The site on this accessory gland protein from Gryllus longicercus posed a mixed chemical problem. One helix offered a strip of nonpolar side chains, but arginines crowded the surface beside it and the neighboring loops exposed backbone groups. A binder had to cover the greasy part while finding partners for the charged and polar parts.

Target sequence: MLVPMRGGCAPRALTGGVWAADRAEAVGEGYRRRCDSQMEARARIMEVMEAHGTLAYGLPYYDCDLDGSFGPVQDADNGARFCARKNNTMIKGYMDADGTDMNCNCARDEDREKPQKVCLGNGNYNPKQKDGEDPFCVDQDGYFTKKVNSDNSCTS

Starting binder sequence: QTREEFIQRMQQEHREFLKENSQPPPDAAAADPDGDDDGYVNQEEYDQFMEQLEEEFDQFEEEQQ

A model of the two together, with the target as the first chain:
Amino acid sequence: MLVPMRGGCAPRALTGGVWAADRAEAVGEGYRRRCDSQMEARARIMEVMEAHGTLAYGLPYYDCDLDGSFGPVQDADNGARFCARKNNTMIKGYMDADGTDMNCNCARDEDREKPQKVCLGNGNYNPKQKDGEDPFCVDQDGYFTKKVNSDNSCTS
Amino acid sequence: QTREEFIQRMQQEHREFLKENSQPPPDAAAADPDGDDDGYVNQEEYDQFMEQLEEEFDQFEEEQQ
Repeated sequence: MLVPMRGGCAPRALTGGVWAADRAEAVGEGYRRRCDSQMEARARIMEVMEAHGTLAYGLPYYDCDLDGSFGPVQDADNGARFCARKNNTMIKGYMDADGTDMNCNCARDEDREKPQKVCLGNGNYNPKQKDGEDPFCVDQDGYFTKKVNSDNSCTS
Repeated sequence: QTREEFIQRMQQEHREFLKENSQPPPDAAAADPDGDDDGYVNQEEYDQFMEQLEEEFDQFEEEQQ
């Protein structure tokens, strides 16, 4: 146990290594994606703060995808959640103060694809989509589920 | 320097390191023509940078005693 050593000589790989090992196959050997890097920096700085008895606050948190890029849902400074690209830039127009069940799959697909998608304000797929003028229903991930109900809704 | 100011400077140095040392992601060109992928960093160079950053932060925390 090398707890008392500071200044970079003590091995810290167990905490960071477990974290990094979970991502290794997604990003290839010997390389690291930016979101994983940001979260590694956060973890290392938290260890320094904890070693000095300092509460770990003021460090940004990012949700990373399995490949180590930035995930589609991120926290804004005001406590709301927003839809982000893989490089952590905001996809404008998609924010949710609650953030429950937010996935931003529609926001990301709309941002990358030419045909318009119908997204909810939180960036999830609206259950009701259109193929031209023909409405149809999808799940939150945008996969077809059924034709619209007789009342033109997609409620189950 | 306040702790918040020091953390922001360290985070800025970290972002600058990533920006200057990133390489294209292996599959980004095939999957994302809009270029919204942020690239990869060599792990050994990153670890060396982080060891220096941790030492600076450790010294800052000791100065706050």

The 65-residue binder brought two helices and a connecting loop to the site. Each candidate was made from the best design so far, the template, and compared with it. All structures and binding outcomes here were predictions, with no affinity measurements behind them.

## Candidate 1: Loop and second helix

Following D36E and D58N, the complex showed essentially unchanged predicted binding. Binder Asp36 had rested on target Arg85 and Lys86 and made a backbone hydrogen bond with Asn87, whereas the longer glutamate only grazed Asn87. Asn58 kept the aspartate's hydrogen bond to target His52, so that bond apparently needed no charge. Neither change was kept.

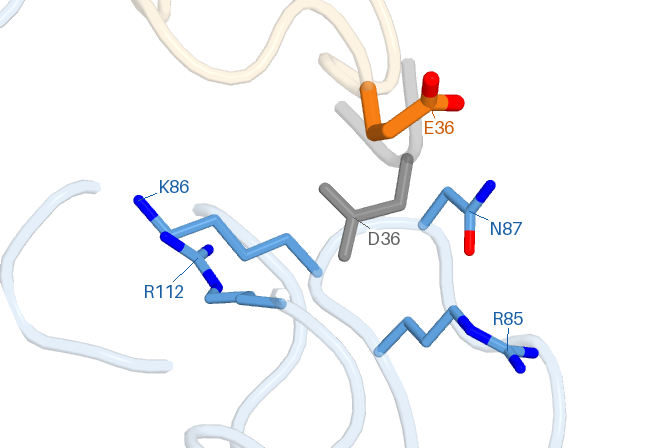
D36E beside target Arg85, Lys86 and Asn87, with the old side chain in gray, the new one in orange and target residues in blue. In every panel, a dashed line is a polar contact in that particular model; the text goes by what most predictions agree on, which may be fewer bonds.

## Candidate 2: Positions 36 and 46

I'd call D36N with Y46R a loser for predicted binding. Binder Tyr46 had lain against target Ser37 and Glu40 and hydrogen-bonded to the backbone of Ser37 and Ala41. An arginine might be unwelcome on so arginine-rich a surface, but the candidate could not be placed reliably, leaving the new contacts and the cause uncertain.

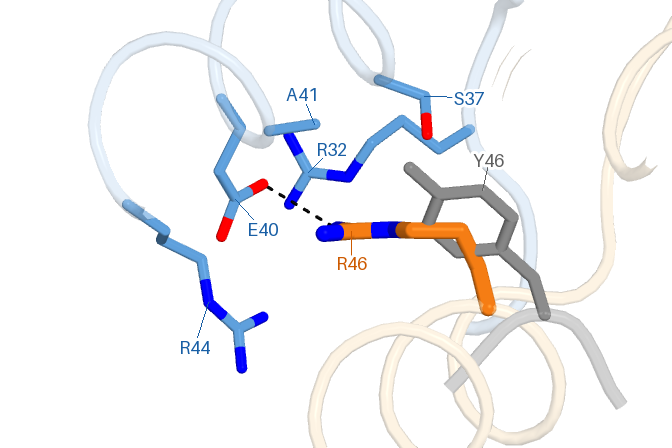
Y46R near target Ser37, Glu40, Ala41 and Arg44.

## Candidate 3: Loop position 38

Once D38P was made, the modelled interaction was about as strong as the template's. Binder Asp38 had formed a salt bridge with target Arg33, a backbone hydrogen bond to Arg34, and packing against Arg34 and Asn87. Proline merely leaned on Arg33, while binder Asp36 picked up packing on Asn87. The salt bridge seemed dispensable, though the template kept it.

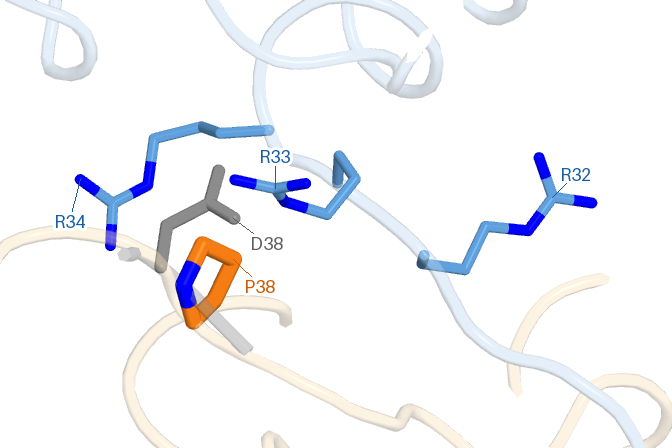
D38P with target Arg32, Arg33 and Arg34, the old binder superposed on the new pose.

## Candidate 4: Loop position 23

Q23N was neutral for predicted binding. Binder Gln23 had hydrogen-bonded to target Tyr31 and packed against it; asparagine, one carbon shorter, made no lasting contact. That interaction evidently contributed little.

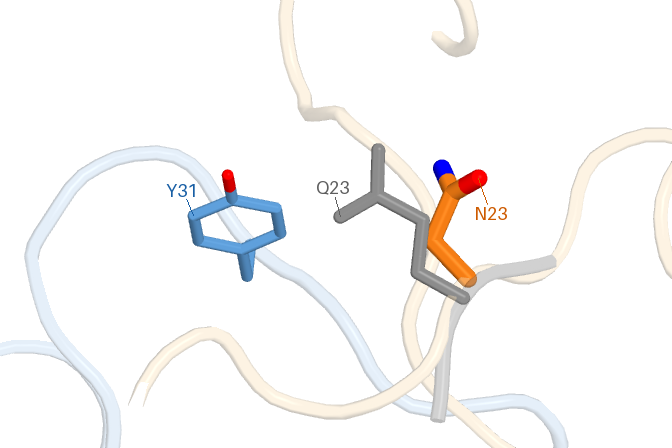
Q23N next to target Tyr31.

## Candidate 5: Second helix, position 55

The E55D variant, set against the template, was computed to be an equivalent binder. Neither acid engaged the target steadily, and the accompanying loss of binder Gln23's packing on target Tyr31 made no evident difference. The starting design remained the template.

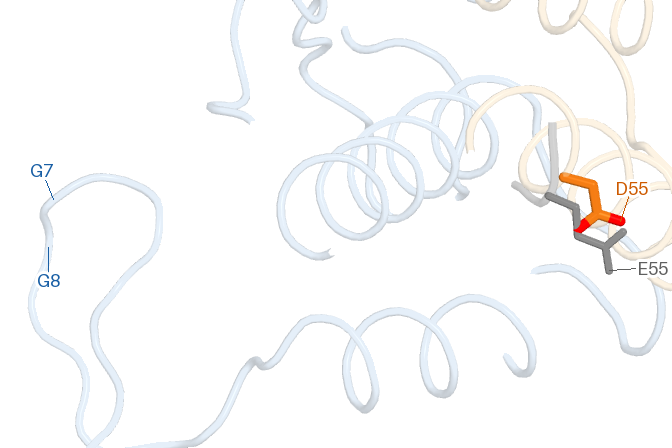
E55D with target Gly7 and Gly8.

## Candidate 6: Along the first helix

Following E4Q and Q11L, the complex showed greatly improved predicted binding, and this became the template. Binder position 4 only brushed target Tyr57, before and after. Gln11 had packed on target Pro60 alone, but leucine reached Ile45 as well, and binder Met10 also settled onto Ile45. Replacing a polar amide beside this nonpolar patch was a plausible source of the gain, although the two changes were never separated.

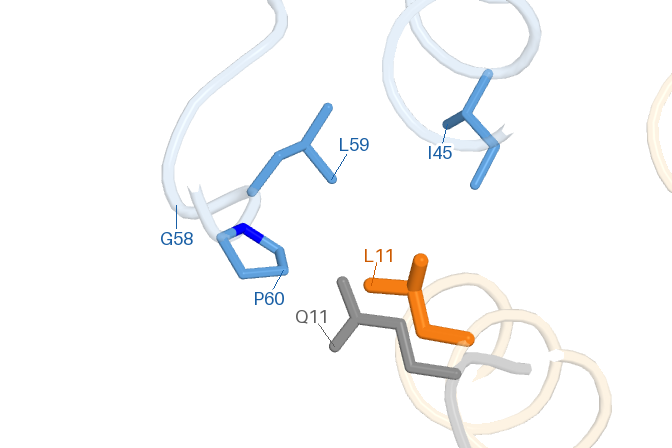
Q11L among target Ile45, Leu59 and Pro60.

## Candidate 7: Second helix, position 50

I'd call M50L a heavy loser for predicted binding. Leucine retained methionine's packing on target Ala41 and Arg44 and even added Glu40. Across the interface, however, binder Met10 left target Ile45 and binder His14 stopped packing on Ser37. In this setting, the branched side chain may have disturbed the seating of the first helix.

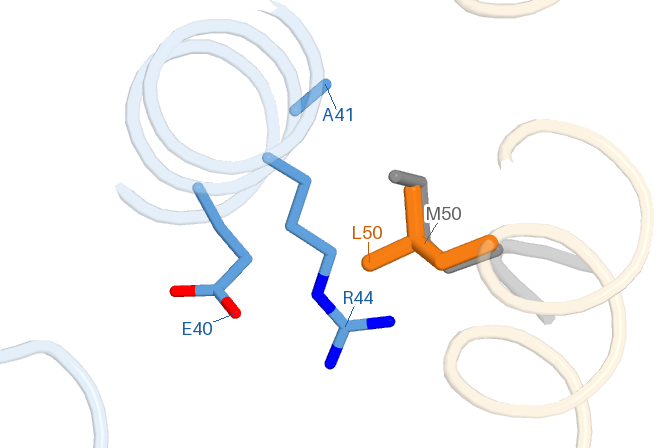
M50L against target Glu40, Ala41 and Arg44.

## Candidate 8: First helix, position 15

Once R15D was made, the modelled interaction was strengthened, and the change was carried forward. Binder Arg15 had hardly reached target Gln38, whereas aspartate hydrogen-bonded to it. Binder Glu61 also gained a hydrogen bond to target Thr54, while binder Asp38 lost one to the Arg34 backbone. Trading a positive charge for a negative one probably suited this basic neighborhood too.

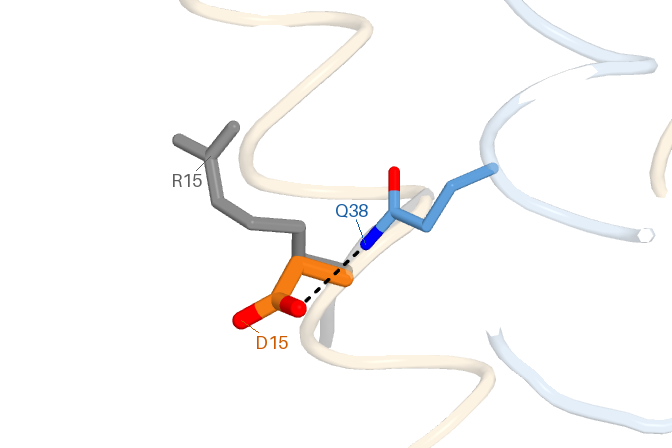
R15D beside target Gln38.

## Candidate 9: One change in each helix

H14F with M50L was strongly unfavorable for predicted binding. Phenylalanine covered target Ser37, Gln38 and Ala41 as histidine had, but could not supply its hydrogen bond to the Ser37 backbone. Leu50 still met target Ala41 and Arg44, yet binder Met10 and Leu11 both left Ile45. Since M50L alone had already been costly, the phenylalanine's share was unclear.

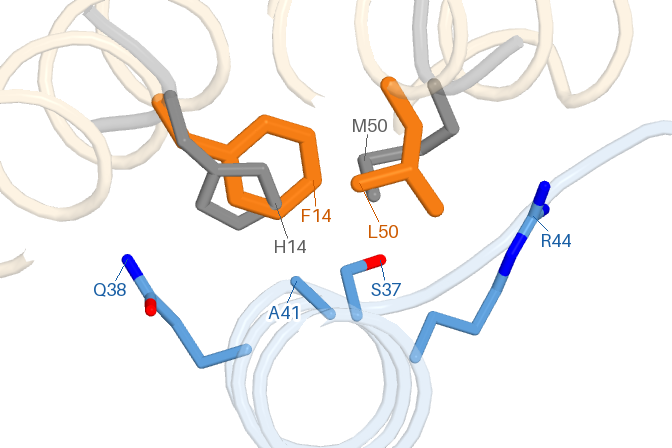
H14F and M50L with target Ser37, Gln38, Ala41 and Arg44.

## Candidate 10: Positions 23, 46 and 57

The Q23E, Y46M and F57L variant was a weaker predicted binder than the template. Glu23 gained a hydrogen bond and packing with target Tyr31, but both aromatic replacements gave up coverage. Met46 touched only target Arg32, losing the tyrosine's contacts with Ser37 and Glu40, including its backbone hydrogen bond. Leu57 held target Ile45 and Val48 but fell short of Met49. I suspected the missing rings, without being able to apportion the loss.

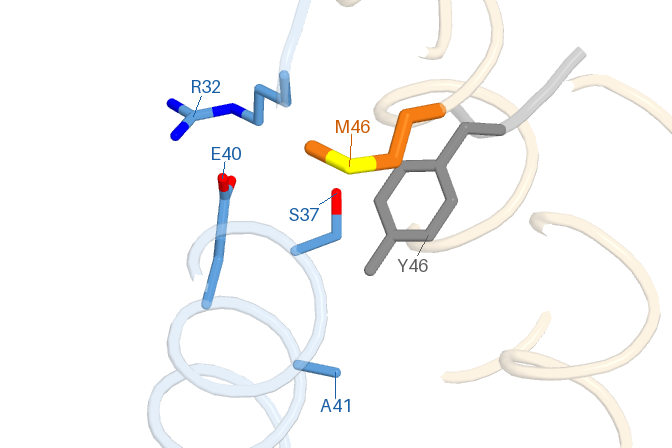
Y46M near target Arg32, Ser37, Glu40 and Ala41.

## Candidate 11: Positions 32, 50 and 57

Following D32E, M50L and F57L, the complex showed roughly unchanged predicted binding, and the template stayed. Binder Glu32 preserved the salt bridge to target Lys86 but approached the like-charged Asp67. Leu50 added target Glu40 to its contacts, and Leu57 again missed Met49, which binder Arg3 now touched. The penalty for M50L thus depended on its company, and the contacts did not explain the rescue.

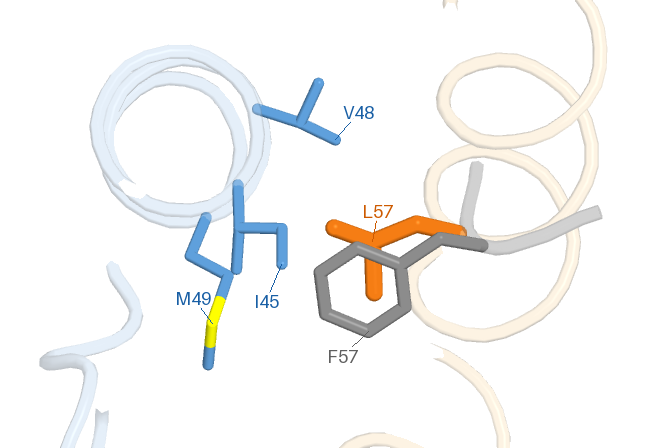
F57L facing target Ile45, Val48 and Met49.

## Candidate 12: Position 23 on its own

I'd call Q23E neutral for predicted binding. Glutamate, like the template's glutamine, only skimmed target Tyr31, so the hydrogen bond seen in candidate 10 did not come with this change alone. It was not retained.

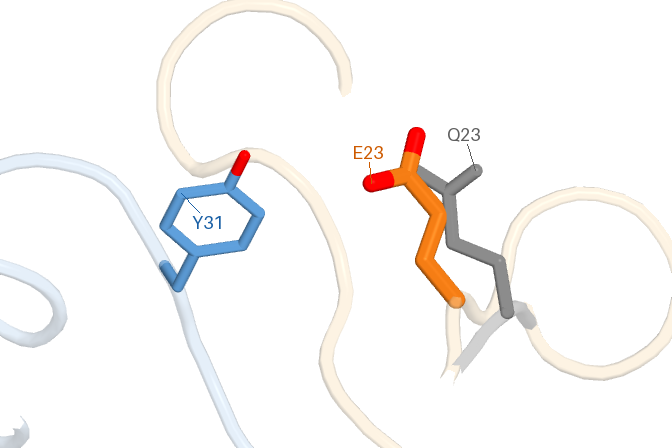
Q23E alongside target Tyr31.

## Candidate 13: Positions 4, 15 and 43

Once Q4W, D15Y and Q43M were made, the modelled interaction was severely undermined. Binder Gln4 had by now packed on target Tyr57, which the bulkier tryptophan scarcely touched. Tyr15 lost the aspartate's hydrogen bond to target Gln38 and found no replacement. Met43 kept glutamine's backbone bond with target Gly30 and its packing on Gly30 and Arg32. The first-helix changes looked the likelier culprits, consistent with the earlier benefit of Asp15.

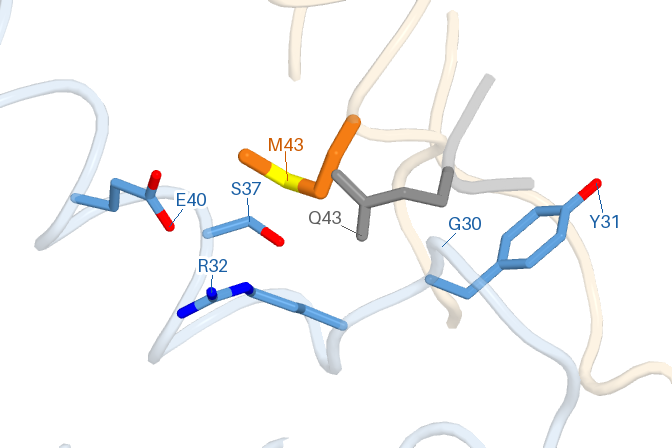
Q43M with target Gly30, Tyr31 and Arg32.

## Candidate 14: Positions 23, 38 and 61

Q23M, D38L and E61V together were unfavorable for predicted binding. Met23 had no stable target contact. Leu38 traded the salt bridge with target Arg33 for packing along Arg32 to Arg34 and a backbone bond with Arg32. Val61 still touched target His52 but could not hydrogen-bond to Thr54. The whole binder also shifted, loosening its His14 and Leu18 contacts. Because proline had been tolerated at position 38, the lost salt bridge alone was a poor explanation.

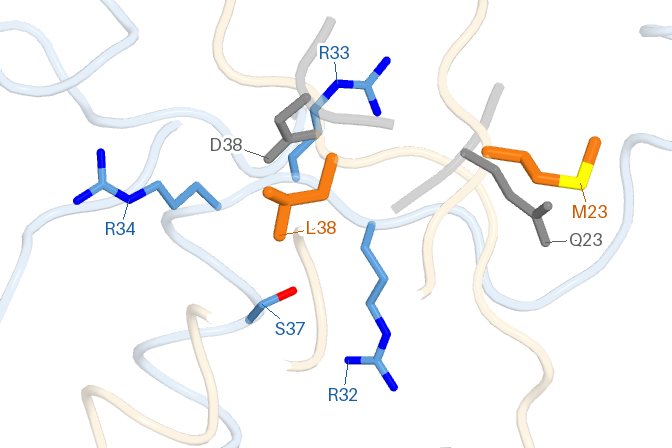
D38L and Q23M with target Arg32, Arg33 and Arg34, the old binder superposed on the new pose.

## Candidate 15: First helix, position 7

The I7A variant, set against the template, was computed to be a weaker binder. Alanine still touched target Met49, as isoleucine had. Binder Leu11 gained contacts with target Gln38, Ala41 and Arg42, but binder Met10 lost Ile45 and binder Glu54 stopped packing on Arg44. The isoleucine's bulk may have supported the packing around it.

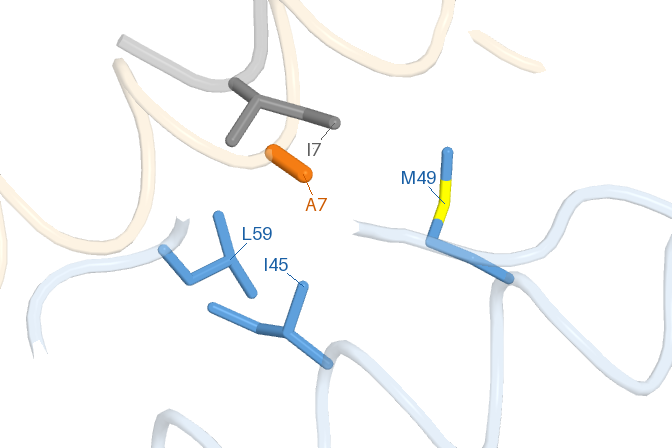
I7A near target Ile45, Met49 and Leu59.

## Candidate 16: From the loop into the second helix

Following D36Q, Y40W and Q43L, the complex showed improved predicted binding, and all three entered the template. Binder Asp36 had sat close to target Asp111; glutamine replaced that likely repulsion with a hydrogen bond, though it lost the backbone bond with Asn87. Trp40 packed on target Tyr31 and Arg33, giving up the tyrosine's Val27 contact and hydrogen bond to Arg33. Leu43 kept the backbone bond with target Gly30 and extended its packing to Tyr31. Charge relief and better cover of Tyr31 could both have helped, but no change was tested alone.

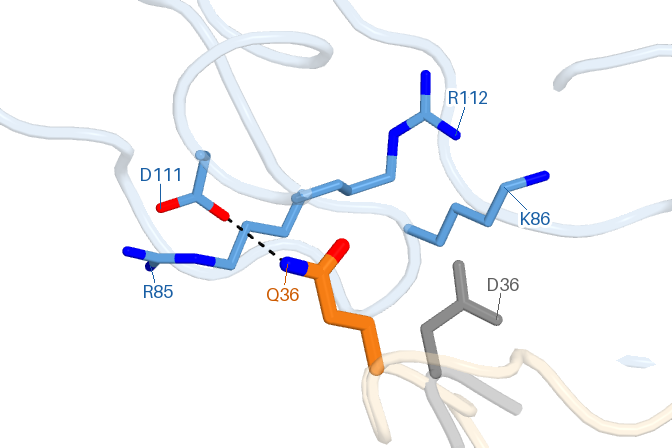
D36Q among target Arg85, Lys86, Asp111 and Arg112.

## Candidate 17: Second helix, position 61

I'd call E61R a loser for predicted binding. Arginine still packed on target His52 and hydrogen-bonded to it, but dropped the glutamate's bond to Thr54, which binder Arg3 took up. Further along, binder Glu54 lost its salt bridge to target Arg44, and binder Phe57 left Ile45. The long, positive side chain may have unseated the second helix.

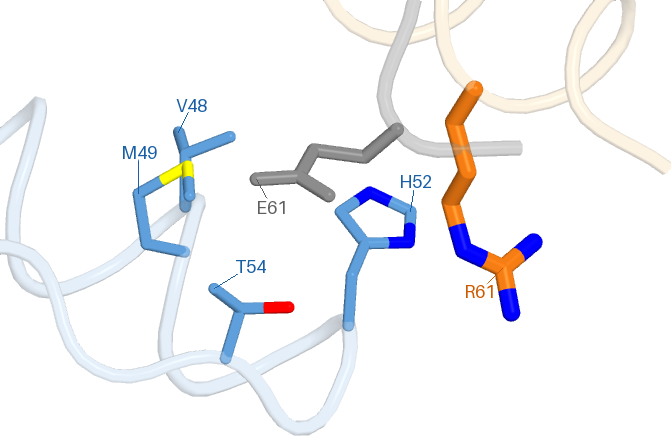
E61R beside target His52 and Thr54.

## Candidate 18: Positions 19 and 36

Once K19Q and Q36P were made, the modelled interaction was about as strong as before, so neither was adopted. Gln19 hydrogen-bonded to target Arg34, which lysine had only approached. Pro36 exchanged the contacts with target Arg85 and Asp111 for packing on Asn87, and binder Asp38 lost its packing on Arg33 and Arg34. Gains and losses may have cancelled, or neither mattered much.

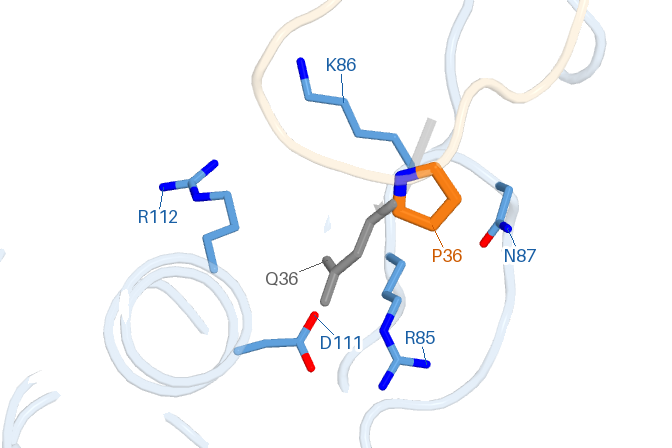
Q36P with target Arg85, Asn87 and Asp111.

## What the target wanted

The best design was candidate 16, carrying E4Q, Q11L, R15D, D36Q, Y40W and Q43L. It was predicted to bind far better than the start, with a confidently modelled interface.

Final binder sequence: QTRQEFIQRMLQEHDEFLKENSQPPPDAAAADPDGQDDGWVNLEEYDQFMEQLEEEFDQFEEEQQ

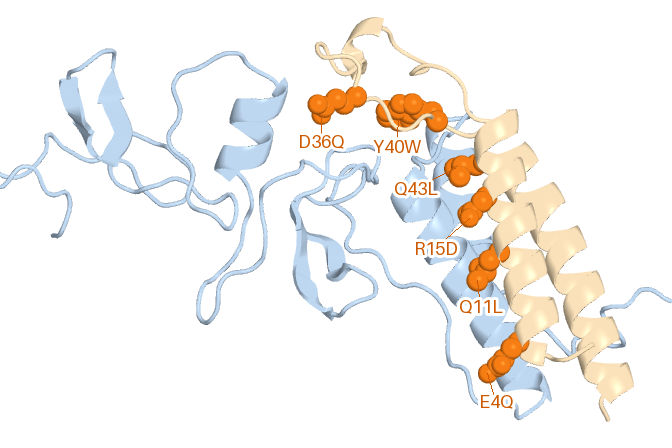
The whole final complex, with the target in pale blue, the binder in pale orange and side chains that differ from the start as orange spheres.

The predictions favored substantial nonpolar side chains over target Ile45, Val48, Met49 and Pro60, supplied by binder Ile7, Met10, Leu11 and Phe57. Beside them, methionine was the safer choice at binder position 50, over target Ala41 and Arg44. Binder Tyr46 offered a ring and a hydroxyl to the target helix around Ser37, and both candidates that replaced it fared worse, albeit with other changes present.

Around that core, the models favored acids and hydrogen-bonding groups: binder Asp15 and His14 toward target Gln38, binder Asp47 and Glu54 toward Arg44, and binder Glu61 toward His52 and Thr54. At the loop, the preferred combination put neutral Gln36 by target Asp111 and covered target Tyr31 with binder Trp40 and Leu43, while binder Val41 and Leu43 paired with the target backbone. Binder positions 23 and 55 were indifferent to conservative changes.

The predictions argued against arginine at binder positions 15 and 61, shrinking position 7 to alanine, and leucine at position 50 on its own. Large aromatics at positions 4 and 15 were also suspect, though they were tried only together.